# Fitting an antibody to an anti-sigma factor antagonist

How does an antibody hold a surface where grease and charge sit side by side? On this anti-sigma factor antagonist, from an unclassified member of the Actinomycetota, helices present leucine and valine among serine, glutamate and arginine. A binder has to cover the nonpolar groups without stranding the polar ones.

Target sequence: MVMTLALAVDQTRSPTVLSVGGELDLNTAPELLEALTRLIDAGLRTVIVDLAGVGFCDSSGLSVLVRMRNRLDELGGELTMAGATPIVARVLEVSGLTEVFSIYPSVDEARAALDGPNGLDGPNGPSGLDGSAAGLPDDGRGPGTRLVE

Starting antibody Fv: VH: EVQLQESGPSLVKPSQTLSLTCSVTGDVRKFMFLSWIRKFPGNKLEYMGYIIRIGIAFYHPSLKSRISITRDTSKNQYYLQLNSVTTEDTATYYCASYGQDVWGAGTTVTVSS VL: DIVLTQSPATLSVTPGDSVSLSCRASQSVSGFVHWYQQKSHESPRLLIKYTSELVSGIPSRFSGSGSGTDFTLSINSVETEDFGMYFCQQDYTLGYTFGGGTKLEIK

The two are predicted to dock like this:
Amino acid sequence: MVMTLALAVDQTRSPTVLSVGGELDLNTAPELLEALTRLIDAGLRTVIVDLAGVGFCDSSGLSVLVRMRNRLDELGGELTMAGATPIVARVLEVSGLTEVFSIYPSVDEARAALDGPNGLDGPNGPSGLDGSAAGLPDDGRGPGTRLVE
Amino acid sequence: EVQLQESGPSLVKPSQTLSLTCSVTGDVRKFMFLSWIRKFPGNKLEYMGYIIRIGIAFYHPSLKSRISITRDTSKNQYYLQLNSVTTEDTATYYCASYGQDVWGAGTTVTVSS
Amino acid sequence: DIVLTQSPATLSVTPGDSVSLSCRASQSVSGFVHWYQQKSHESPRLLIKYTSELVSGIPSRFSGSGSGTDFTLSINSVETEDFGMYFCQQDYTLGYTFGGGTKLEIK
């Protein structure tokens, strides 16, 4: 039996918020991939992913987030995360992905950061995944990092 | 725009670790995802995993207990380690850019006693 | 693992024929299917990404279509340089897989 994600899109305010609920694993992560792909195909370039409802995330979920951040970076956009639960926040920290993503405690804080005067210089600066103008920070380039499962 | 080249041993004994290197040259600024793929005798392809430029790797679940993909930023090199090989690991091994359609020429590895 | 079943295993045609190669997934992959060509003694070459997006530099006689579990690579008016192996690949779930391939050969 395959568990499904609870997904809700809020476009009443810019930027669009995609709220995710459930467990992100091999069986459910594709639903997140589809949802983000639909938003990108509809022309959206800045998306907040609200993780407050996510109780578990493994390498399948992380792979989707990494791939979609890279795709948005290539299009000149931004993927921002908000509201990670303690378990998910630890997964992001241990995997080294806190250096990759803009992560805020809540959607409200993410919106405030994106509406500020510094929106042009957001976390997609020199630290992007593909070596574009929004490349990832190059500080402390070390050996490869293993995913937490 | 980038070039990829695999290197490593052509013969490995069972139970040993297979270690391969992918060297990346050319315009590496846009090179982000490095994949390892292998082709078995009989023309079957298997996606093994990938690593992003900052060093985080994602593995095929069937291999994750014995695979390691790493990189050395100073050399523009990426590495594959596959532990505890058997004759079933005999294949041609490719490195490739994911989504950019750049592949190395491949290196054939035989696992035999 | 998502199994990709390609058919036919071998397709024998004359240059100028138009052909369709099938890729069926064991579950929906929502259009996250890509097509590769591999000629003898060469590395694979990406032809089509995301079901139907033709890769830059690939001749327009190649096209892709499909949805859900059923995907097709079409070659309109096969040329002699097109003979070789064709593979579909999915990246819908981590644990990406390839199909078993279709050999396109001269009749």
């Amino acid at each position: 039996m395959v568990m499904t994600l609870a997904l809700a899109v809020d476009q009443t305010r810019s930027p669009t918020v995609l709220s995710v609920g459930g467990e992100l694993d091999l069986n459910t992560a594709p639903e997140l991939l589809e949802a983000l792909t639909r938003l990108i195909d509809a022309g959206l370039r800045t998306v907040i992913v609200d993780l407050a409802g996510v109780g578990f995330c493994d390498s399948s979920g992380l792979s989707v987030l990494v791939r979609m951040r890279n795709r948005l970076d290539e299009l000149g956009g931004e993927l921002t995360m908000a509201g990670a639960t303690p378990i998910v926040a630890r997964v992001l920290e241990v995997s080294g992905l806190t250096e990759v993503f803009s992560i805020y405690p809540s959607v409200d804080e993410a919106r405030a950061a994106l509406d500020g005067p510094n929106g042009l210089d957001g976390p997609n600066g020199p630290s992007g995944l593909d070596g574009s103008a929004a490349g990832l920070p190059d500080d402390g380039r070390g050996p490869g990092t293993r995913l937490v499962e | 725009e980038v070039q990829l080249q695999e290197s490593g041993p052509s013969l490995v004994k069972p139970s040993q670790t297979l270690s391969l290197t992918c060297s990346v040259t050319g315009d590496v600024r846009k090179f982000m995802f490095l994949s390892w793929i292998r082709k078995f005798p009989g023309n079957k392809l298997e996606y093994m995993g990938y690593i992003i430029r900052i060093g985080i790797a994602f593995y095929h679940p069937s291999l994750k207990s014995r695979i390691s993909i790493t990189r050395d930023t100073s050399k523009n090199q990426y590495y594959l380690q596959l532990n505890s090989v058997t004759t079933e690991d005999t294949a041609t091994y490719y490195c490739a850019s994911y989504g950019q359609d750049v592949w190395g020429a491949g290196t054939t590895v035989t696992v035999s006693s | 693992d998502i199994v990709l079943t390609q058919s036919p295993a071998t397709l024998s045609v004359t240059p100028g024929d138009s052909v369709s190669l099938s890729c069926r997934a064991s579950q929906s992959v929502s259009g996250f299917v890509h097509w590769y060509q591999q000629k003898s003694h060469e590395s694979p070459r990406l032809l089509i990404k995301y079901t139907s997006e033709l890769v830059s530099g690939i001749p327009s006689r190649f096209s892709g279509s499909g949805s859900g579990t059923d995907f097709t690579l079409s070659i309109n008016s096969v040329e002699t340089e097109d003979f070789g192996m064709y593979f579909c690949q999915q990246d819908y779930t981590l644990g990406y897989t390839f199909g078993g391939g279709t050999k396109l050969e001269i009749k």

All structures and binding outcomes here are computational estimates, and none has been measured. Numbering is sequential along each chain, rather than following an antibody scheme. Each variant is compared with the template, the best design so far.

## Heavy-chain Ile52Leu

Q: Could heavy-chain Ile52Leu give the binder a tighter hold?

A: No, a looser hold is predicted, so the template stays. Both side chains, in CDR-H2, rest against target Val66. The binder shifts, and light-chain Glu53 gains a salt bridge to target Arg71. These contacts do not explain the loss, though isoleucine's branch near the backbone may fit better.

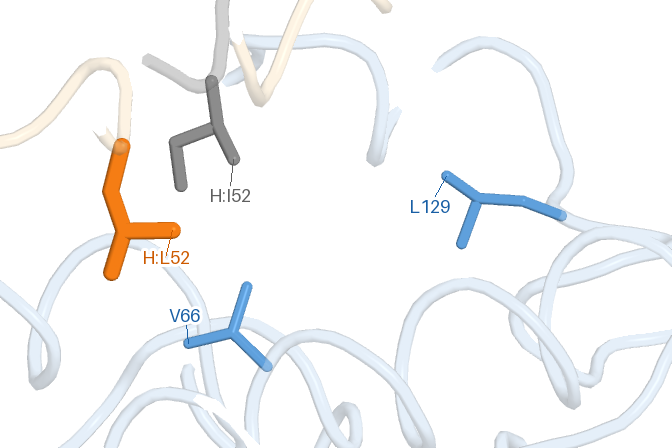
Heavy-chain Ile52Leu near target Val66 and Leu129, with the old side chain gray, the new one orange and target residues blue. Only one of the repeated predictions is pictured each time, with dashes for its possible hydrogen bonds; some don't hold up in repeat predictions, and the text doesn't count them.

## Light-chain Gly31Thr

Q: Light-chain Gly31Thr: keep or toss, binding-wise?

A: Keep; predicted binding improves, and this becomes the template. Neither residue at this CDR-L1 position makes steady target contact. As the binder resettles, light-chain Glu53 pairs with target Arg71 but also nears the like-charged Asp41, and light-chain Ser30 loses its hydrogen bond to target Glu34. The benefit may be indirect, since threonine restricts a backbone that glycine leaves flexible.

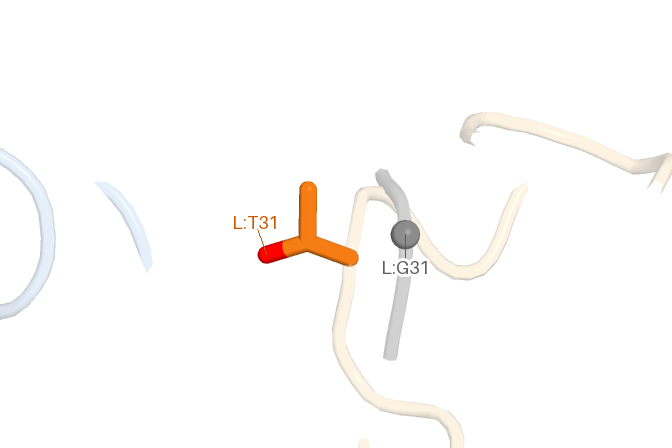
Light-chain Gly31Thr, with no target residue near enough to draw.

## Heavy-chain Ile52Lys and light-chain Glu53Lys

Q: Can heavy-chain Ile52Lys with light-chain Glu53Lys be regarded as beneficial for engaging the target?

A: No, the pair is predicted to be very detrimental and is dropped. No reliable bound arrangement emerges, so the new contacts are unknown. One lysine replaces the nonpolar partner of target Val66, and the other reverses the CDR-L2 charge facing target Arg71. Either could be costly.

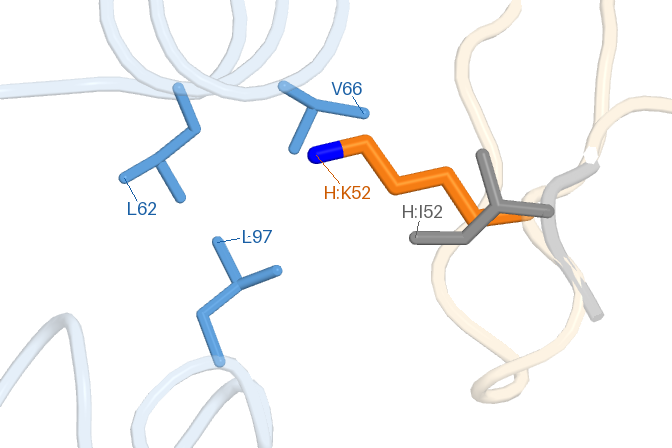
Heavy-chain Ile52Lys with target Leu62, Val66 and Leu97, the variant overlaid on the earlier design's pose.

## Light-chain Tyr50Leu and Tyr96Gly

Q: Are light-chain Tyr50Leu and Tyr96Gly worth making?

A: Probably not; binding is predicted to fall steeply, and the template stands. In CDR-L2, Tyr50 lies against target Arg71, which leucine only grazes. In CDR-L3, glycine cannot replace Tyr96's hydrogen bond to target Arg67. Light-chain Asp91 also stops packing against Arg67, and heavy-chain Ile52 leaves target Val66. Removing two rings may undermine the interface broadly, but their shares cannot be separated.

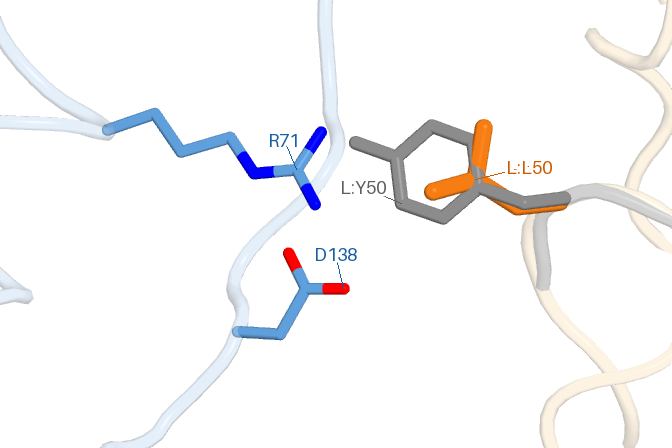
Light-chain Tyr50Leu with target Arg71 and Asp138, the old binder overlaid on the new pose.

## Heavy-chain Ile52Val and light-chain Thr93Ile

Q: With heavy-chain Ile52Val and light-chain Thr93Ile, would the binder lose grip?

A: Yes, its modelled grip loosens greatly, so neither is kept. Valine, a carbon shorter, scarcely reaches target Val66, and heavy-chain Ile56 loses target Gly96. In CDR-L3, the new isoleucine meets target Pro30 more fully than threonine does. That added contact apparently cannot offset the losses, or brings a cost of its own.

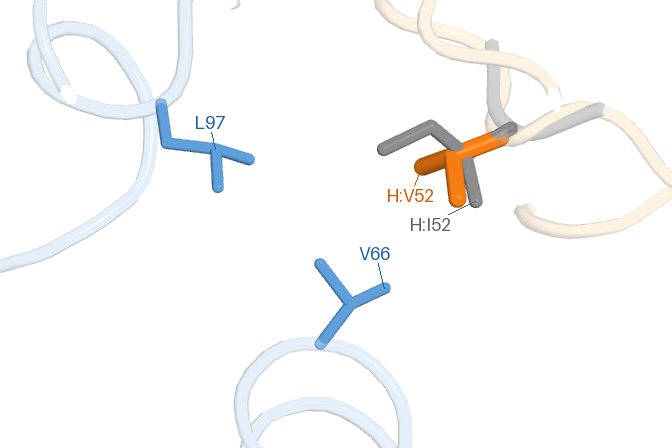
Heavy-chain Ile52Val with target Val66 and Leu97.

## Light-chain Tyr92Trp

Q: Could light-chain Tyr92Trp tighten the hold?

A: No, the computed hold is much looser, and tyrosine stays. Both rings at this CDR-L3 position cover target Pro30 and Glu34, but only tyrosine hydrogen-bonds to Glu34. Light-chain Ser30 also loses Glu34, and heavy-chain Ile56 loses target Gly96. The inference is that this spot needs a well-placed donor as well as a ring.

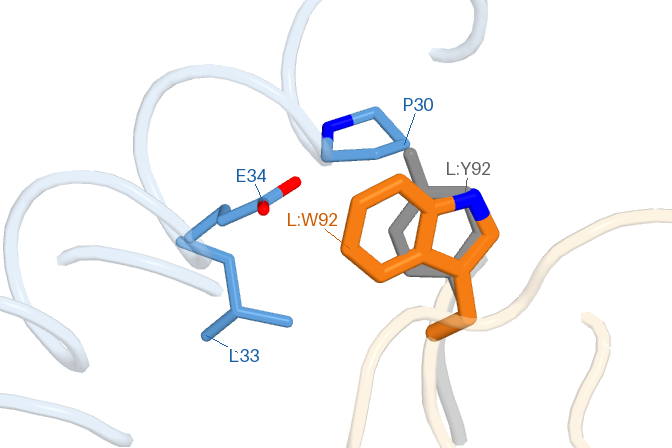
Light-chain Tyr92Trp with target Pro30, Leu33 and Glu34.

## Light-chain Phe32Trp

Q: Keep or toss light-chain Phe32Trp?

A: Toss; predicted binding worsens. In CDR-L1, phenylalanine sits against target Leu33 and Thr37. Tryptophan keeps Leu33, reaches Arg67 and Met68, and hydrogen-bonds to Thr37. However, light-chain Ser30 and Tyr92 both stop packing against target Glu34. The larger ring may win its contacts by displacing its neighbours.

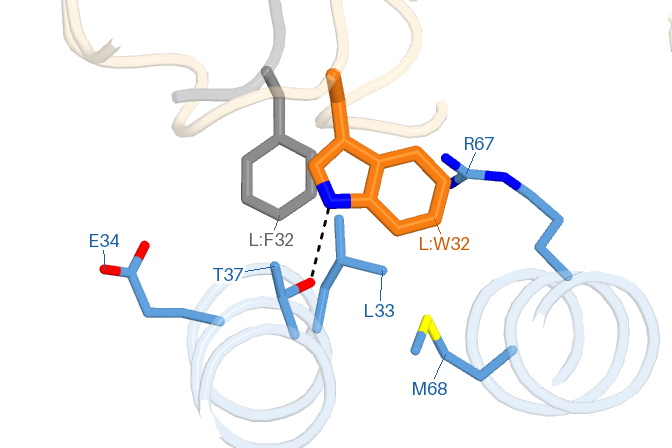
Light-chain Phe32Trp with target Leu33, Glu34, Thr37, Arg67 and Met68.

## Heavy-chain Arg53Ala and light-chain Tyr96Ile

Q: Do heavy-chain Arg53Ala and light-chain Tyr96Ile benefit engagement?

A: No, together they are predicted to be strongly detrimental and are discarded. Arg53, in CDR-H2, only brushes target Asp138, while Tyr96 hydrogen-bonds to target Arg67. Neither replacement makes steady contact. Both variants that replace Tyr96 fare badly, which hints that it matters, but each carries a second edit.

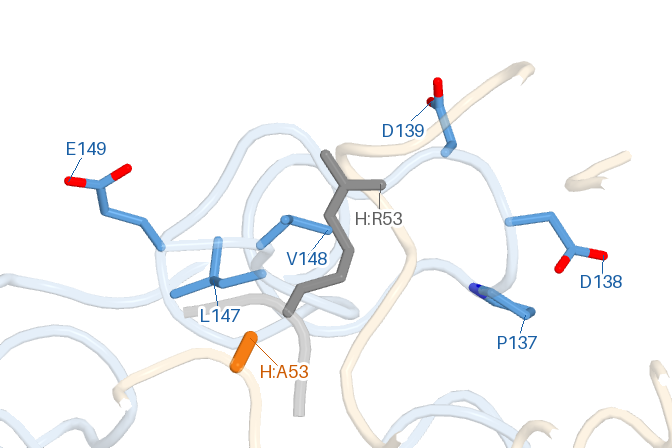
Heavy-chain Arg53Ala with target Pro137 to Asp139 and Leu147 to Glu149.

## Heavy-chain Ile52Leu and light-chain Ser30Gln

Q: What about heavy-chain Ile52Leu with light-chain Ser30Gln: worth it?

A: Probably not; a large drop in binding is expected, and the template is unchanged. Leucine still meets target Val66, and glutamine, like serine, lies against target Glu34. The binder moves, and heavy-chain Phe33 loses target Asn70. Leucine's earlier showing makes it a suspect, but glutamine's own effect is unknown.

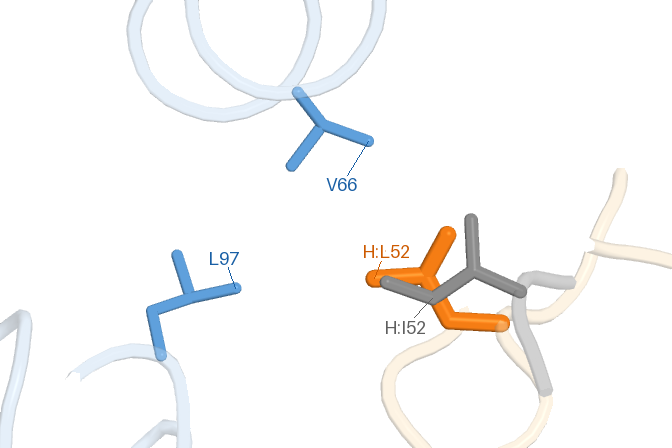
Heavy-chain Ile52Leu with target Val66 and Leu97.

## Heavy-chain Lys30Ile and light-chain Tyr92Lys

Q: Would heavy-chain Lys30Ile with light-chain Tyr92Lys cost the binder its grip?

A: Yes, the predicted grip is far weaker, with no dependable placement on the target, and both are dropped. Lys30, in CDR-H1, has no steady contact to lose, whereas Tyr92 covers target Pro30 and hydrogen-bonds to Glu34. Lysine could in principle pair with glutamate, but it lacks a flat ring. That is the likelier problem, though it is not isolated.

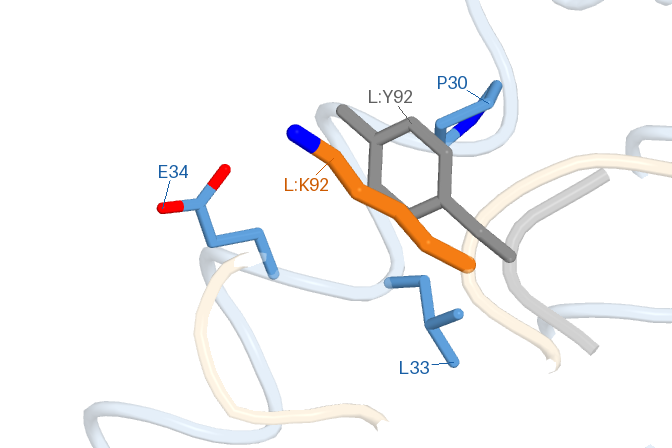
Light-chain Tyr92Lys with target Pro30, Leu33 and Glu34.

## Heavy-chain Ile56Leu and Phe58Ile

Q: Could heavy-chain Ile56Leu and Phe58Ile give a tighter hold?

A: No, a far looser hold is predicted, so the template stays. In CDR-H2, Ile56 contacts target Ser95, Gly96 and Leu97; leucine meets Leu62 instead. Phe58 spans target Ser59, Leu62 and Ser63, while isoleucine only skims the serines. Heavy-chain Ile54 also loses target Val100. All these binder side chains are nonpolar, so shape appears to matter beyond greasiness.

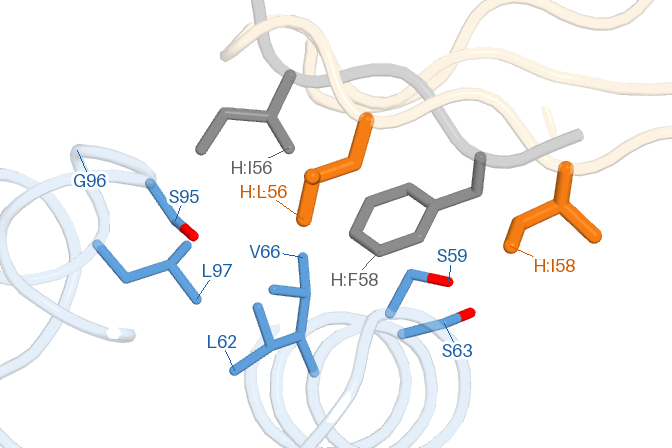
Heavy-chain Ile56Leu and Phe58Ile with target Ser59, Leu62, Ser63, Val66 and Ser95 to Leu97.

## Heavy-chain Phe33Asn and light-chain Glu53Ser

Q: Heavy-chain Phe33Asn with light-chain Glu53Ser: keep or toss?

A: Either; predicted binding is about the same, and the template is retained. Phe33, in CDR-H1, covers target Val66, Arg67 and Asn70, whereas asparagine just grazes Asn70. Serine gives up both the salt bridge to target Arg71 and the repulsion from Asp41. Light-chain Tyr96 loses its bond to target Arg67, while heavy-chain Phe58 moves from target Ser59 to Val66. Gains and losses may cancel, or these contacts may count for little.

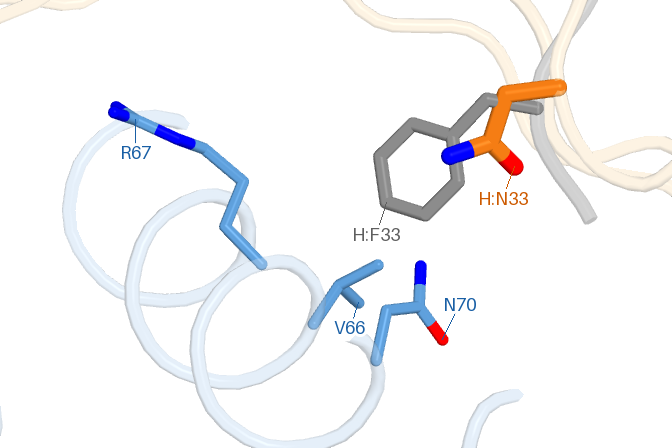
Heavy-chain Phe33Asn with target Val66, Arg67 and Asn70.

## Light-chain Ser30Tyr and Thr93Asn

Q: Can light-chain Ser30Tyr and Thr93Asn be regarded as beneficial?

A: Yes, the pair is predicted to help and enters the template. Serine contacts only target Glu34, while tyrosine stretches along the helix to Thr37 and Arg38 too. Asparagine trades threonine's faint touch on target Pro30 for contact with Leu26, which heavy-chain Pro61 now also meets. Light-chain Glu53 leaves both target Arg71 and Asp41. Broader coverage plausibly explains the gain, though neither edit can claim it alone.

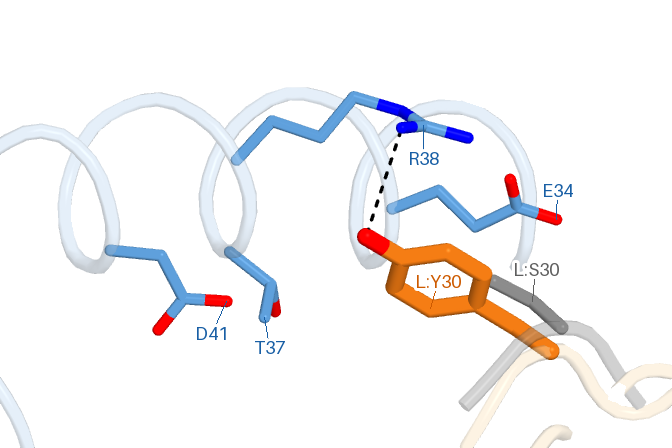
Light-chain Ser30Tyr with target Glu34, Thr37, Arg38 and Asp41.

## Heavy-chain Phe31Trp and Gly99Leu

Q: Are heavy-chain Phe31Trp and Gly99Leu worth a try?

A: Probably, yes. A gain in binding is predicted, and both join the template. Neither position, in CDR-H1 and CDR-H3 respectively, makes steady target contact before or after. The binder's seating changes, perhaps because the bulkier residues brace its loops, but the contacts offer no explanation.

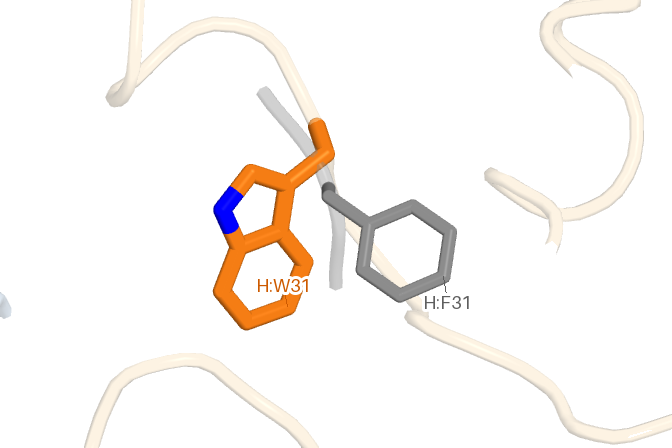
Heavy-chain Phe31Trp, with no target residue near enough to draw.

## Heavy-chain Arg29Leu and light-chain Phe32Pro

Q: If heavy-chain Arg29Leu and light-chain Phe32Pro were made, would the grip slip?

A: Yes, the computed grip loosens sharply, and neither is kept. In CDR-H1, leucine loses arginine's marginal contact with target Asp138. Proline abandons target Leu33 and hardly reaches Thr37, while light-chain Tyr92 stops packing against target Glu34. Light-chain Tyr50 and Tyr96 regain target Arg71 and Arg67, to no avail. Losing the phenylalanine ring seems the likelier cause.

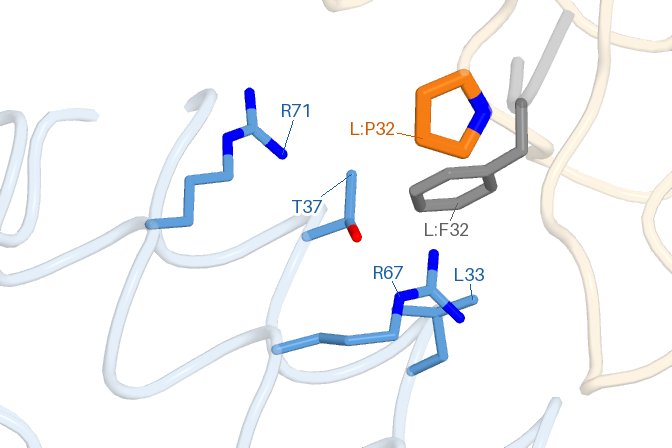
Light-chain Phe32Pro with target Leu33, Thr37, Arg67 and Arg71.

## Heavy-chain Tyr50Arg

Q: Could heavy-chain Tyr50Arg give the binder a tighter hold?

A: No, the modelled hold is much looser, so tyrosine stays. Arginine preserves this CDR-H2 position's hydrogen bond to target Ser63, but presses a positive charge against target Arg67. Contacts with target Leu26, Ser60 and Gly96 disappear elsewhere. Repulsion probably unseats the binder even though the hydrogen bond survives.

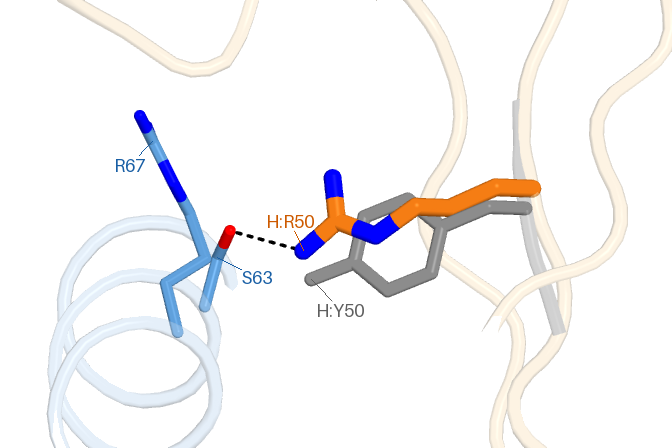
Heavy-chain Tyr50Arg with target Ser63 and Arg67.

## What this target wants

The best design carries light-chain Ser30Tyr, Gly31Thr and Thr93Asn with heavy-chain Phe31Trp and Gly99Leu. It is predicted to bind far better than the start, with a confidently modelled interface.

Final sequence: VH: EVQLQESGPSLVKPSQTLSLTCSVTGDVRKWMFLSWIRKFPGNKLEYMGYIIRIGIAFYHPSLKSRISITRDTSKNQYYLQLNSVTTEDTATYYCASYLQDVWGAGTTVTVSS VL: DIVLTQSPATLSVTPGDSVSLSCRASQSVYTFVHWYQQKSHESPRLLIKYTSELVSGIPSRFSGSGSGTDFTLSINSVETEDFGMYFCQQDYNLGYTFGGGTKLEIK

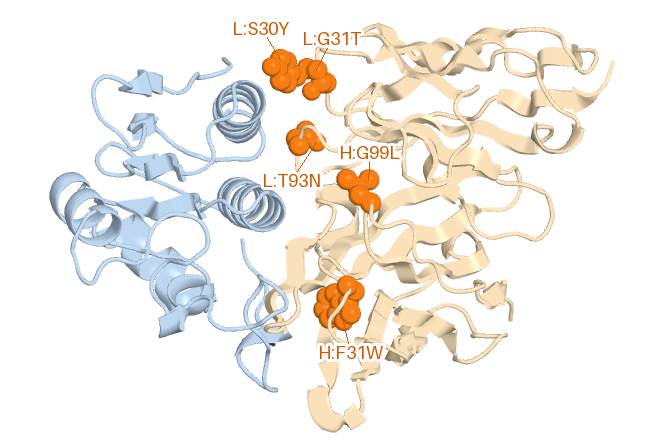
The final complex, with the target pale blue, the binder pale orange and side chains that differ from the start as orange spheres.

On the heavy chain, the predictions favor closely fitted nonpolar residues: Ile52 against target Val66, Ile54 against Val100, Ile56 against Gly96 and Leu97, and Phe58 across Leu62, Ser63 and Val66. Heavy-chain Tyr50 supplies an uncharged hydrogen-bond partner for target Ser63, while Phe33 appears more negotiable.

On the light chain, they favor rings along the helix: Tyr30 over target Glu34, Thr37 and Arg38, Phe32 against Leu33 and Thr37, and Tyr92 covering Pro30 and bonding to Glu34. Light-chain Asp91, never edited, pairs with target Arg67, and Asn93 and Leu94 cover target Leu26, Ser59 and Ser60. The improving edits away from the contacts are also worth keeping.

The predictions disfavor positive charge beside target Arg67, tryptophan at light-chain positions 32 or 92, and even conservative swaps at heavy-chain Ile52.